Interviewer: We start with an antibody Fv against the ribonuclease P protein component of Synechococcus sp.

Target: MVLPASMRLRGHRCFSRLHRSQRRHHGKWMVLRQIKRDRTLLRSELRSQHDTTCRCALVISNKVSKRAVRRNRLRRLLHNHLRQRLEQRTDLAGTWLLFSLRPDAAEAEPAQLLEECDSLLKIAGLER

Starting design: VH: QITLKESGPTLVKPTQTLTLTCTVSGFSLTSRSVHWIRQPPGKALEWLGVIYSKGDTRYNAAFMSRLTITKDNSKNQVVLTMNNMDPVDTATYYCARRGNNILAFGYWGQGTLVTVSS VL: DIQMTQSPSSLSASVGDRVTITCKASQDVREWLAWYQQKPGKAPKLLIYDADSRYTGVPDRFSGSGYGTDFTFTISSLQPEDIATYFCQQLLSNPRTFGQGTKLEIK

Computed backbone of the complex, before any changes:
Amino acid sequence: MVLPASMRLRGHRCFSRLHRSQRRHHGKWMVLRQIKRDRTLLRSELRSQHDTTCRCALVISNKVSKRAVRRNRLRRLLHNHLRQRLEQRTDLAGTWLLFSLRPDAAEAEPAQLLEECDSLLKIAGLER
Amino acid sequence: QITLKESGPTLVKPTQTLTLTCTVSGFSLTSRSVHWIRQPPGKALEWLGVIYSKGDTRYNAAFMSRLTITKDNSKNQVVLTMNNMDPVDTATYYCARRGNNILAFGYWGQGTLVTVSS
Amino acid sequence: DIQMTQSPSSLSASVGDRVTITCKASQDVREWLAWYQQKPGKAPKLLIYDADSRYTGVPDRFSGSGYGTDFTFTISSLQPEDIATYFCQQLLSNPRTFGQGTKLEIK
């Protein structure tokens, strides 16, 4: 598994809240949105979960690539990178992150996406 | 039908500036990037740089001090400018485009040989 | 820059033979590798992308495999029209570096 269950952010209500966030950081290839965790948006059985780090979600639409195989390879690339960067960041517990690829990401080389991901984390104040 | 075609001088003197034009057809420069690659005689291909659909560029660090890529979307033209040419820059110059939804270059121009000699 | 090293640099084989060419990357490039065929005086032609995927119109005798740093290109039954130079290319990062090529001849 590329992104462990403890780091996954799921749920329509969580994504809707993140899309309204004022904490937005724009790159050439992607947008990073962040909020403080809001337990009221979680299913009741999940509200008492202890987070060891932040939770992340990644959105890759058909506008980036119409081929599902390509989208899944990009998702695996970025999830593995996010896990490596964030898995040990206990200081980020209670933070929710949403990465959305812009359609322009279709033109990016894999390394460019990883570099921008790191740049956005820095701009968001999430580096150590 | 997607095509790319390089045009420009075939002979350049040392220190002169090379200007090559890639004329594209069958796709829009507002939706696709175009790359420049060269191949010295008998040697490996060398990636020079790219111009993206929105006009920004990336260059191979080995050439970036003397390399400029520009485009005119309405004329379907991408232009390579390389300053201070040297005999070691003798090569066949190609423009290329990625295949649909892949990173690899599925479409290439025929190439144009540029000789740098006095 | 990521260096791509091919072996052998040249190869001679008979029609019907199985031909194998290798490419080694100086860094992990995952599946982001392509193979091209180039005939004299012509532009390269894409054969394999993403290490193992055949491009449109490429015959089944051409195949690729590998992941990370070690990649293999295979022609299962060599045909006369396969005389060419074959190149690998990494696509992980710019500059998108190419291997030095393998010249394939038929005895």

How does it sit?

Designer: Every structure and outcome here is predicted, with no binding measurements involved. Numbering is sequential along each chain; binder residues carry VH or VL, and unprefixed ones are the target's. CDR-H2 meets K28, W29, D104 and E107, while CDR-H3 reaches R67 and P110. CDR-L1 and CDR-L2 gather around helical R73, and CDR-L3 lies along E109 to A111. Each design builds on the best so far, the parent sequence.

Interviewer: What does VL E31→F do?

Designer: Computed binding goes down. The CDR-L1 glutamate forms a salt bridge with R73, which phenylalanine cannot supply. That may explain the loss, though the mutant's placement is uncertain.

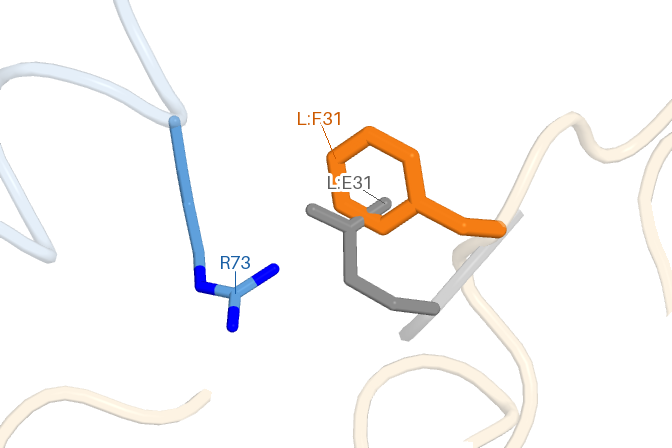
VL E31→F beside R73, with the old side chain gray, the new one orange and target residues blue. These views use one predicted model apiece and draw its polar contacts as dashes; the text follows the consensus of the predictions, so the two can differ.

Interviewer: And VH N101→G/VL E31→F?

Designer: The predicted effect is negative. Besides losing that bridge, this removes the CDR-H3 side chain resting against R67. There is no reliable pose, and glycine's share is unclear.

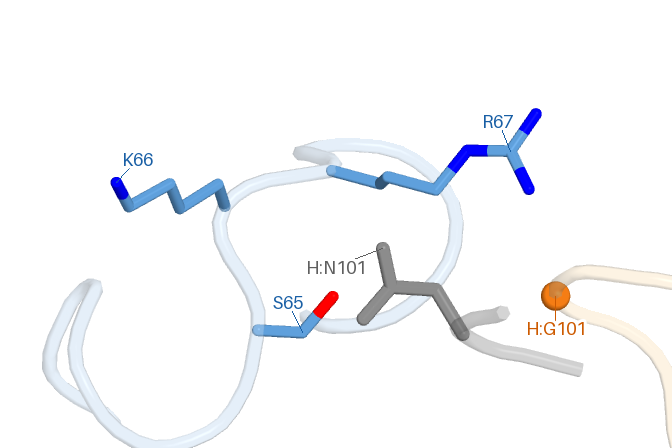
VH N101→G near S65, K66 and R67.

Interviewer: What about VL N94→Y?

Designer: It is inferior by the score. This CDR-L3 asparagine lies against E109. Tyrosine may be too bulky, but its position is too uncertain to tell.

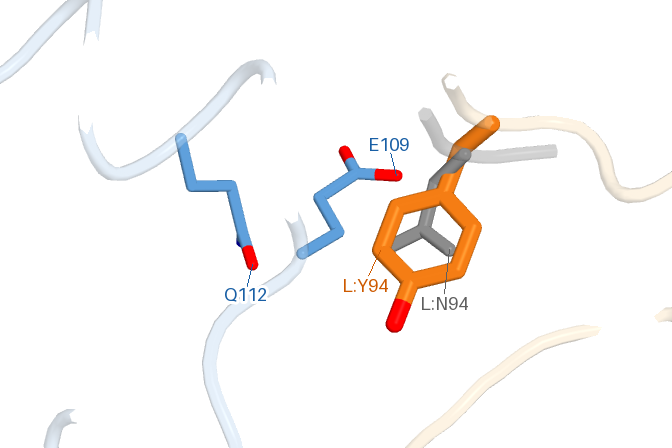
VL N94→Y near E109 and Q112.

Interviewer: How does VH N101→D/VL L91→V fare?

Designer: Computed binding goes up sharply, making this the parent sequence. Where asparagine simply leans on R67, aspartate forms salt bridges with R67 and R70, and hydrogen bonds with S65 and the backbone of K66 and R67. VL D50 also gains a bridge to R67. VL position 91, in CDR-L3, only grazes E109 and P110 either way. An acid suiting this basic patch is the likely explanation, although the mutations come together.

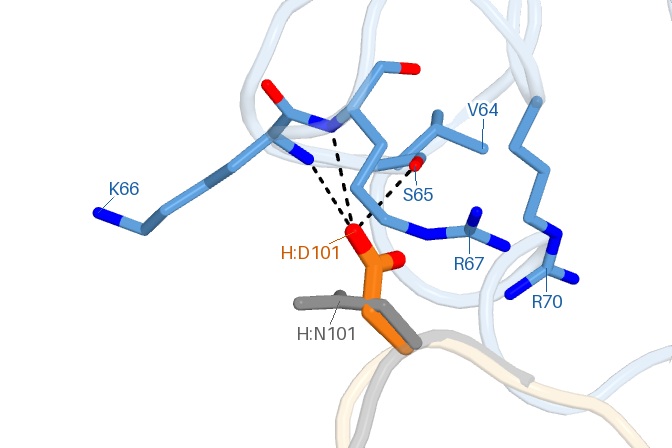
VH N101→D with S65, K66, R67 and R70.

Interviewer: And VH Y52→H?

Designer: The predicted effect is strongly negative. The CDR-H2 tyrosine rests on E107 and hydrogen-bonds to Q112. Histidine may be too short to do both, though it cannot be placed reliably.

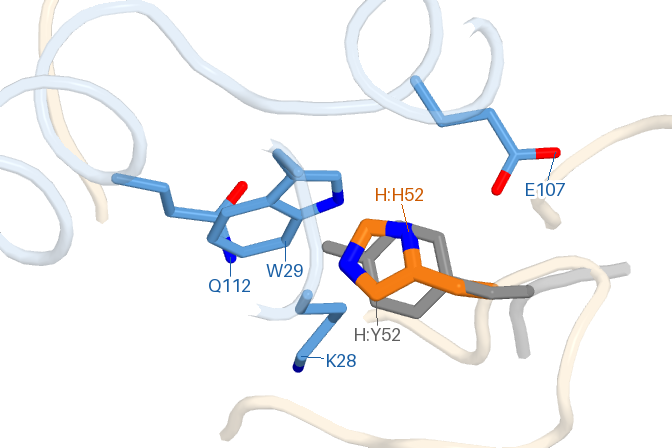
VH Y52→H with K28, W29, E107 and Q112.

Interviewer: What happens with VL D50→F?

Designer: Computed binding goes down steeply. Phenylalanine still touches R73 from CDR-L2, but the salt bridges to R67 and R73 vanish, and VH D101 loses part of its hold on the S65 to R67 loop. Packing apparently cannot replace charge here.

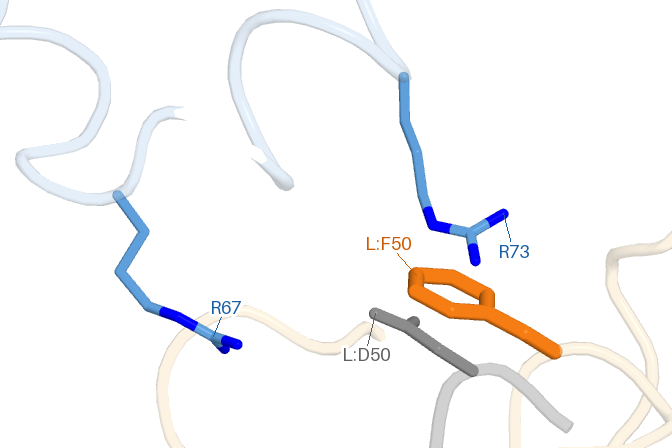
VL D50→F beside R67 and R73.

Interviewer: And VL N94→L?

Designer: It is superior by the score and becomes the parent sequence. Both residues lie against E109, so the contacts don't explain the gain. Leucine perhaps fits the glutamate's hydrocarbon stem without tyrosine's bulk.

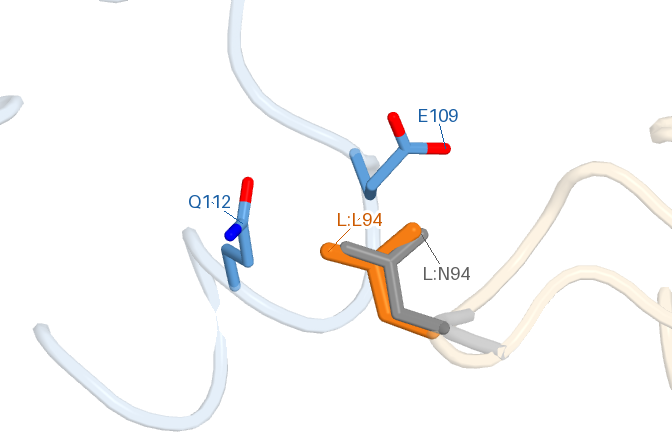
VL N94→L near E109 and Q112.

Interviewer: What about VL D50→L/VL L94→F?

Designer: That design is far inferior by the score. It removes an acid paired with R73 and puts a ring where leucine meets E109. Either could hurt, and no dependable structure emerges.

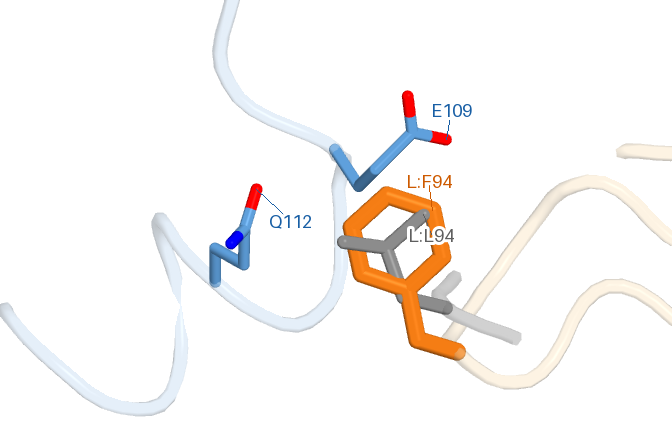
VL L94→F near E109 and Q112.

Interviewer: How about VH L103→W/VL L94→V?

Designer: The predicted effect is negative. In CDR-H3, leucine touches P110; tryptophan adds R70, R73, L74 and a hydrogen bond to the A108 backbone. Valine keeps the E109 contact. However, VH D101 loses its hydrogen bonds to S65 and R67, so the large ring may unsettle its own loop. The smaller valine could also contribute.

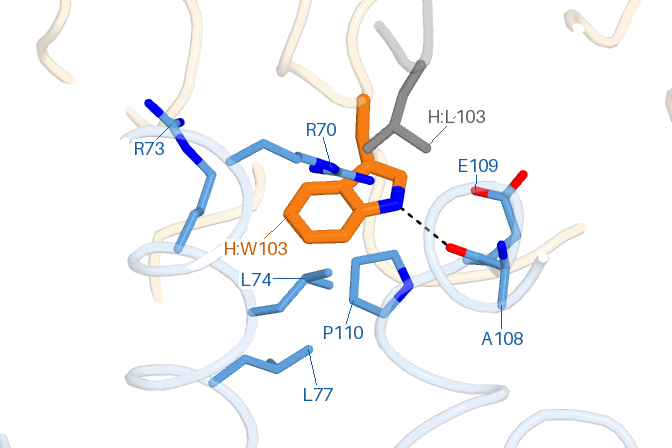
VH L103→W with R70, R73, L74, A108 and P110.

Interviewer: And VH R58→L/VL R96→G?

Designer: Computed binding is about level, so the parent sequence stays. VH position 58, in CDR-H2, hardly reaches the target either way. Glycine removes the CDR-L3 salt bridge to E109, but VH R98 picks up that partner, possibly compensating.

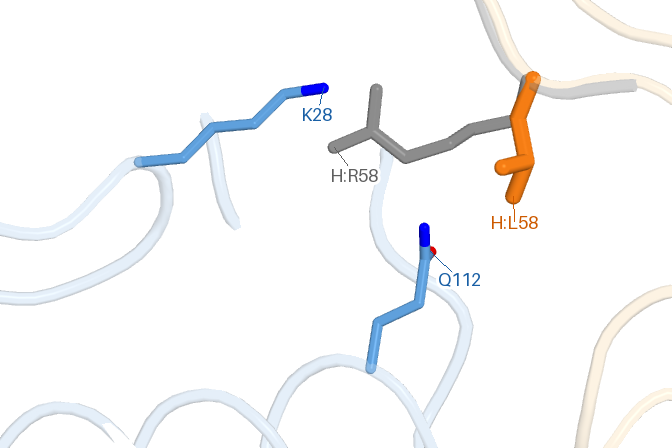
VH R58→L near K28 and Q112.

Interviewer: What does VH D101→S do?

Designer: Computed binding goes down. Serine merely brushes R67 and R70, giving up aspartate's hydrogen bonds along S65 to R67. This single mutation shows that the aspartate matters in the predictions, probably through both reach and charge.

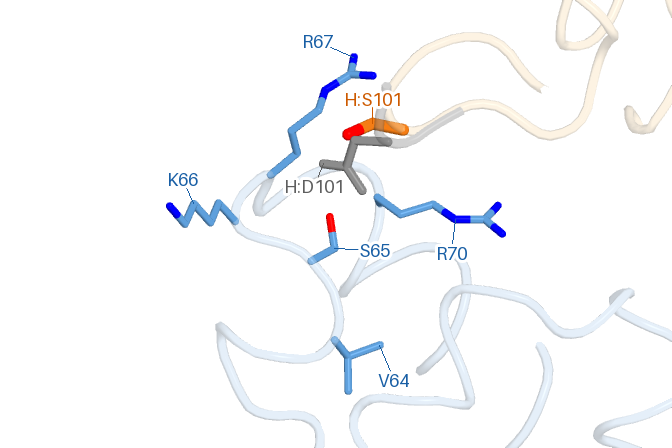
VH D101→S with S65, K66, R67 and R70.

Interviewer: And VL L92→F?

Designer: The predicted effect is positive, and this becomes the parent sequence. The CDR-L3 residue keeps its packing against P110 and A111 and its backbone hydrogen bond with A111. Elsewhere, VL W32 gains contact with L77, while VH R98 loses a hydrogen bond to E107. The broader ring plausibly covers this nonpolar patch better.

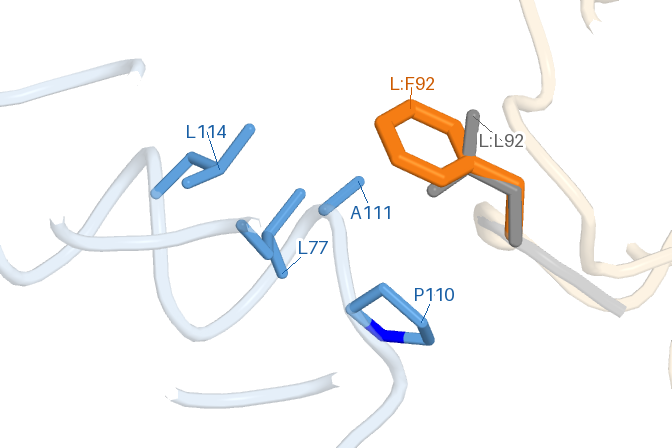
VL L92→F with L77, P110, A111 and L114.

Interviewer: How does VH Y52→I/VH D101→F compare?

Designer: It is inferior by the score. Isoleucine loses W29 and Q112 and scarcely meets E107. Phenylalanine rests on R67 without aspartate's hydrogen bonds or its bridge to R70. CDR-L1 also sheds packing against R73 and L77. Neither mutation can be blamed alone.

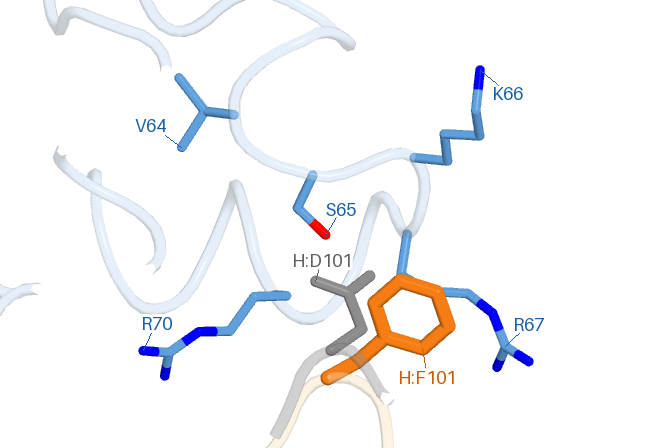
VH D101→F with S65, K66, R67 and R70.

Interviewer: What about VL E31→D?

Designer: The predicted effect is roughly neutral, and the mutation is not kept. Glutamate bridges to R73 and R76, while the shorter aspartate bridges only to R73. That pairing seems sufficient.

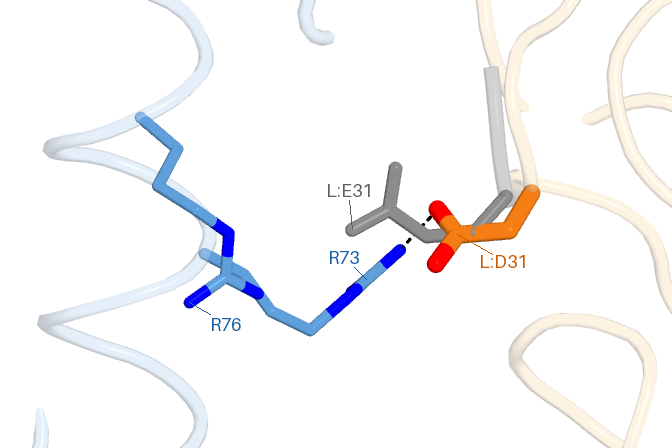
VL E31→D beside R73 and R76.

Interviewer: And VL F92→R?

Designer: Computed binding goes down markedly. The backbone bond to A111 survives, but packing against P110 and A111 disappears, as do the VL E31 bridge to R76 and the VL W32 contact with R73. A flexible, charged side chain seems poorly suited to this nonpolar spot.

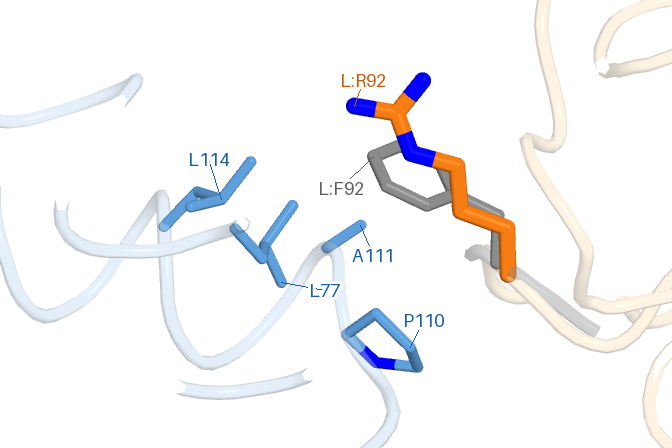
VL F92→R with L77, P110, A111 and L114.

Interviewer: What does VL F92→Y do?

Designer: It is about equal by the score, so phenylalanine stays. Tyrosine preserves the contacts with P110 and A111, suggesting that the ring matters and the hydroxyl adds little.

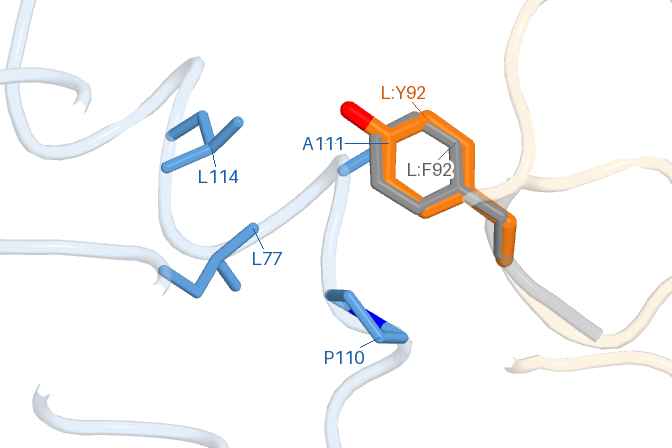
VL F92→Y with L77, P110, A111 and L114.

Interviewer: Which design is best overall?

Designer: The one carrying VH N101→D/VL L91→V/VL L92→F/VL N94→L. Its computed binding is far above the start's, and its interface is modelled with confidence.

Final design: VH: QITLKESGPTLVKPTQTLTLTCTVSGFSLTSRSVHWIRQPPGKALEWLGVIYSKGDTRYNAAFMSRLTITKDNSKNQVVLTMNNMDPVDTATYYCARRGNDILAFGYWGQGTLVTVSS VL: DIQMTQSPSSLSASVGDRVTITCKASQDVREWLAWYQQKPGKAPKLLIYDADSRYTGVPDRFSGSGYGTDFTFTISSLQPEDIATYFCQQVFSLPRTFGQGTKLEIK

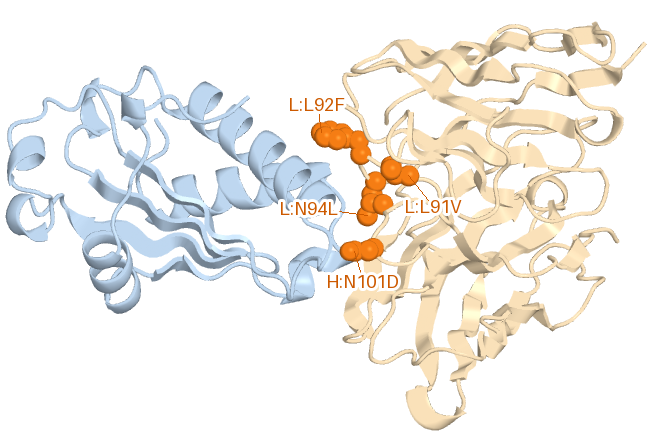
The whole final complex, with the target pale blue, the binder pale orange and side chains that differ from the start as orange spheres.

Interviewer: So what does this target want from a binder?

Designer: The predictions favor acids facing its arginines: aspartate at VH 101 for the S65 to R70 stretch, aspartate at VL 50 for R73, and either acid at VL 31. They favor phenylalanine or tyrosine at VL 92 over P110 and A111, leucine at VL 94 beside E109, and tyrosine at VH 52 against W29, E107 and Q112. The arginines at VH 58 and VL 96 appear dispensable when replaced together.

They disfavor trading those acids for hydrophobic side chains, shrinking VH 52, or placing arginine at VL 92 or tyrosine at VL 94. Extra bulk at VH 103 is also suspect, since added contacts may come at the expense of existing hydrogen bonds.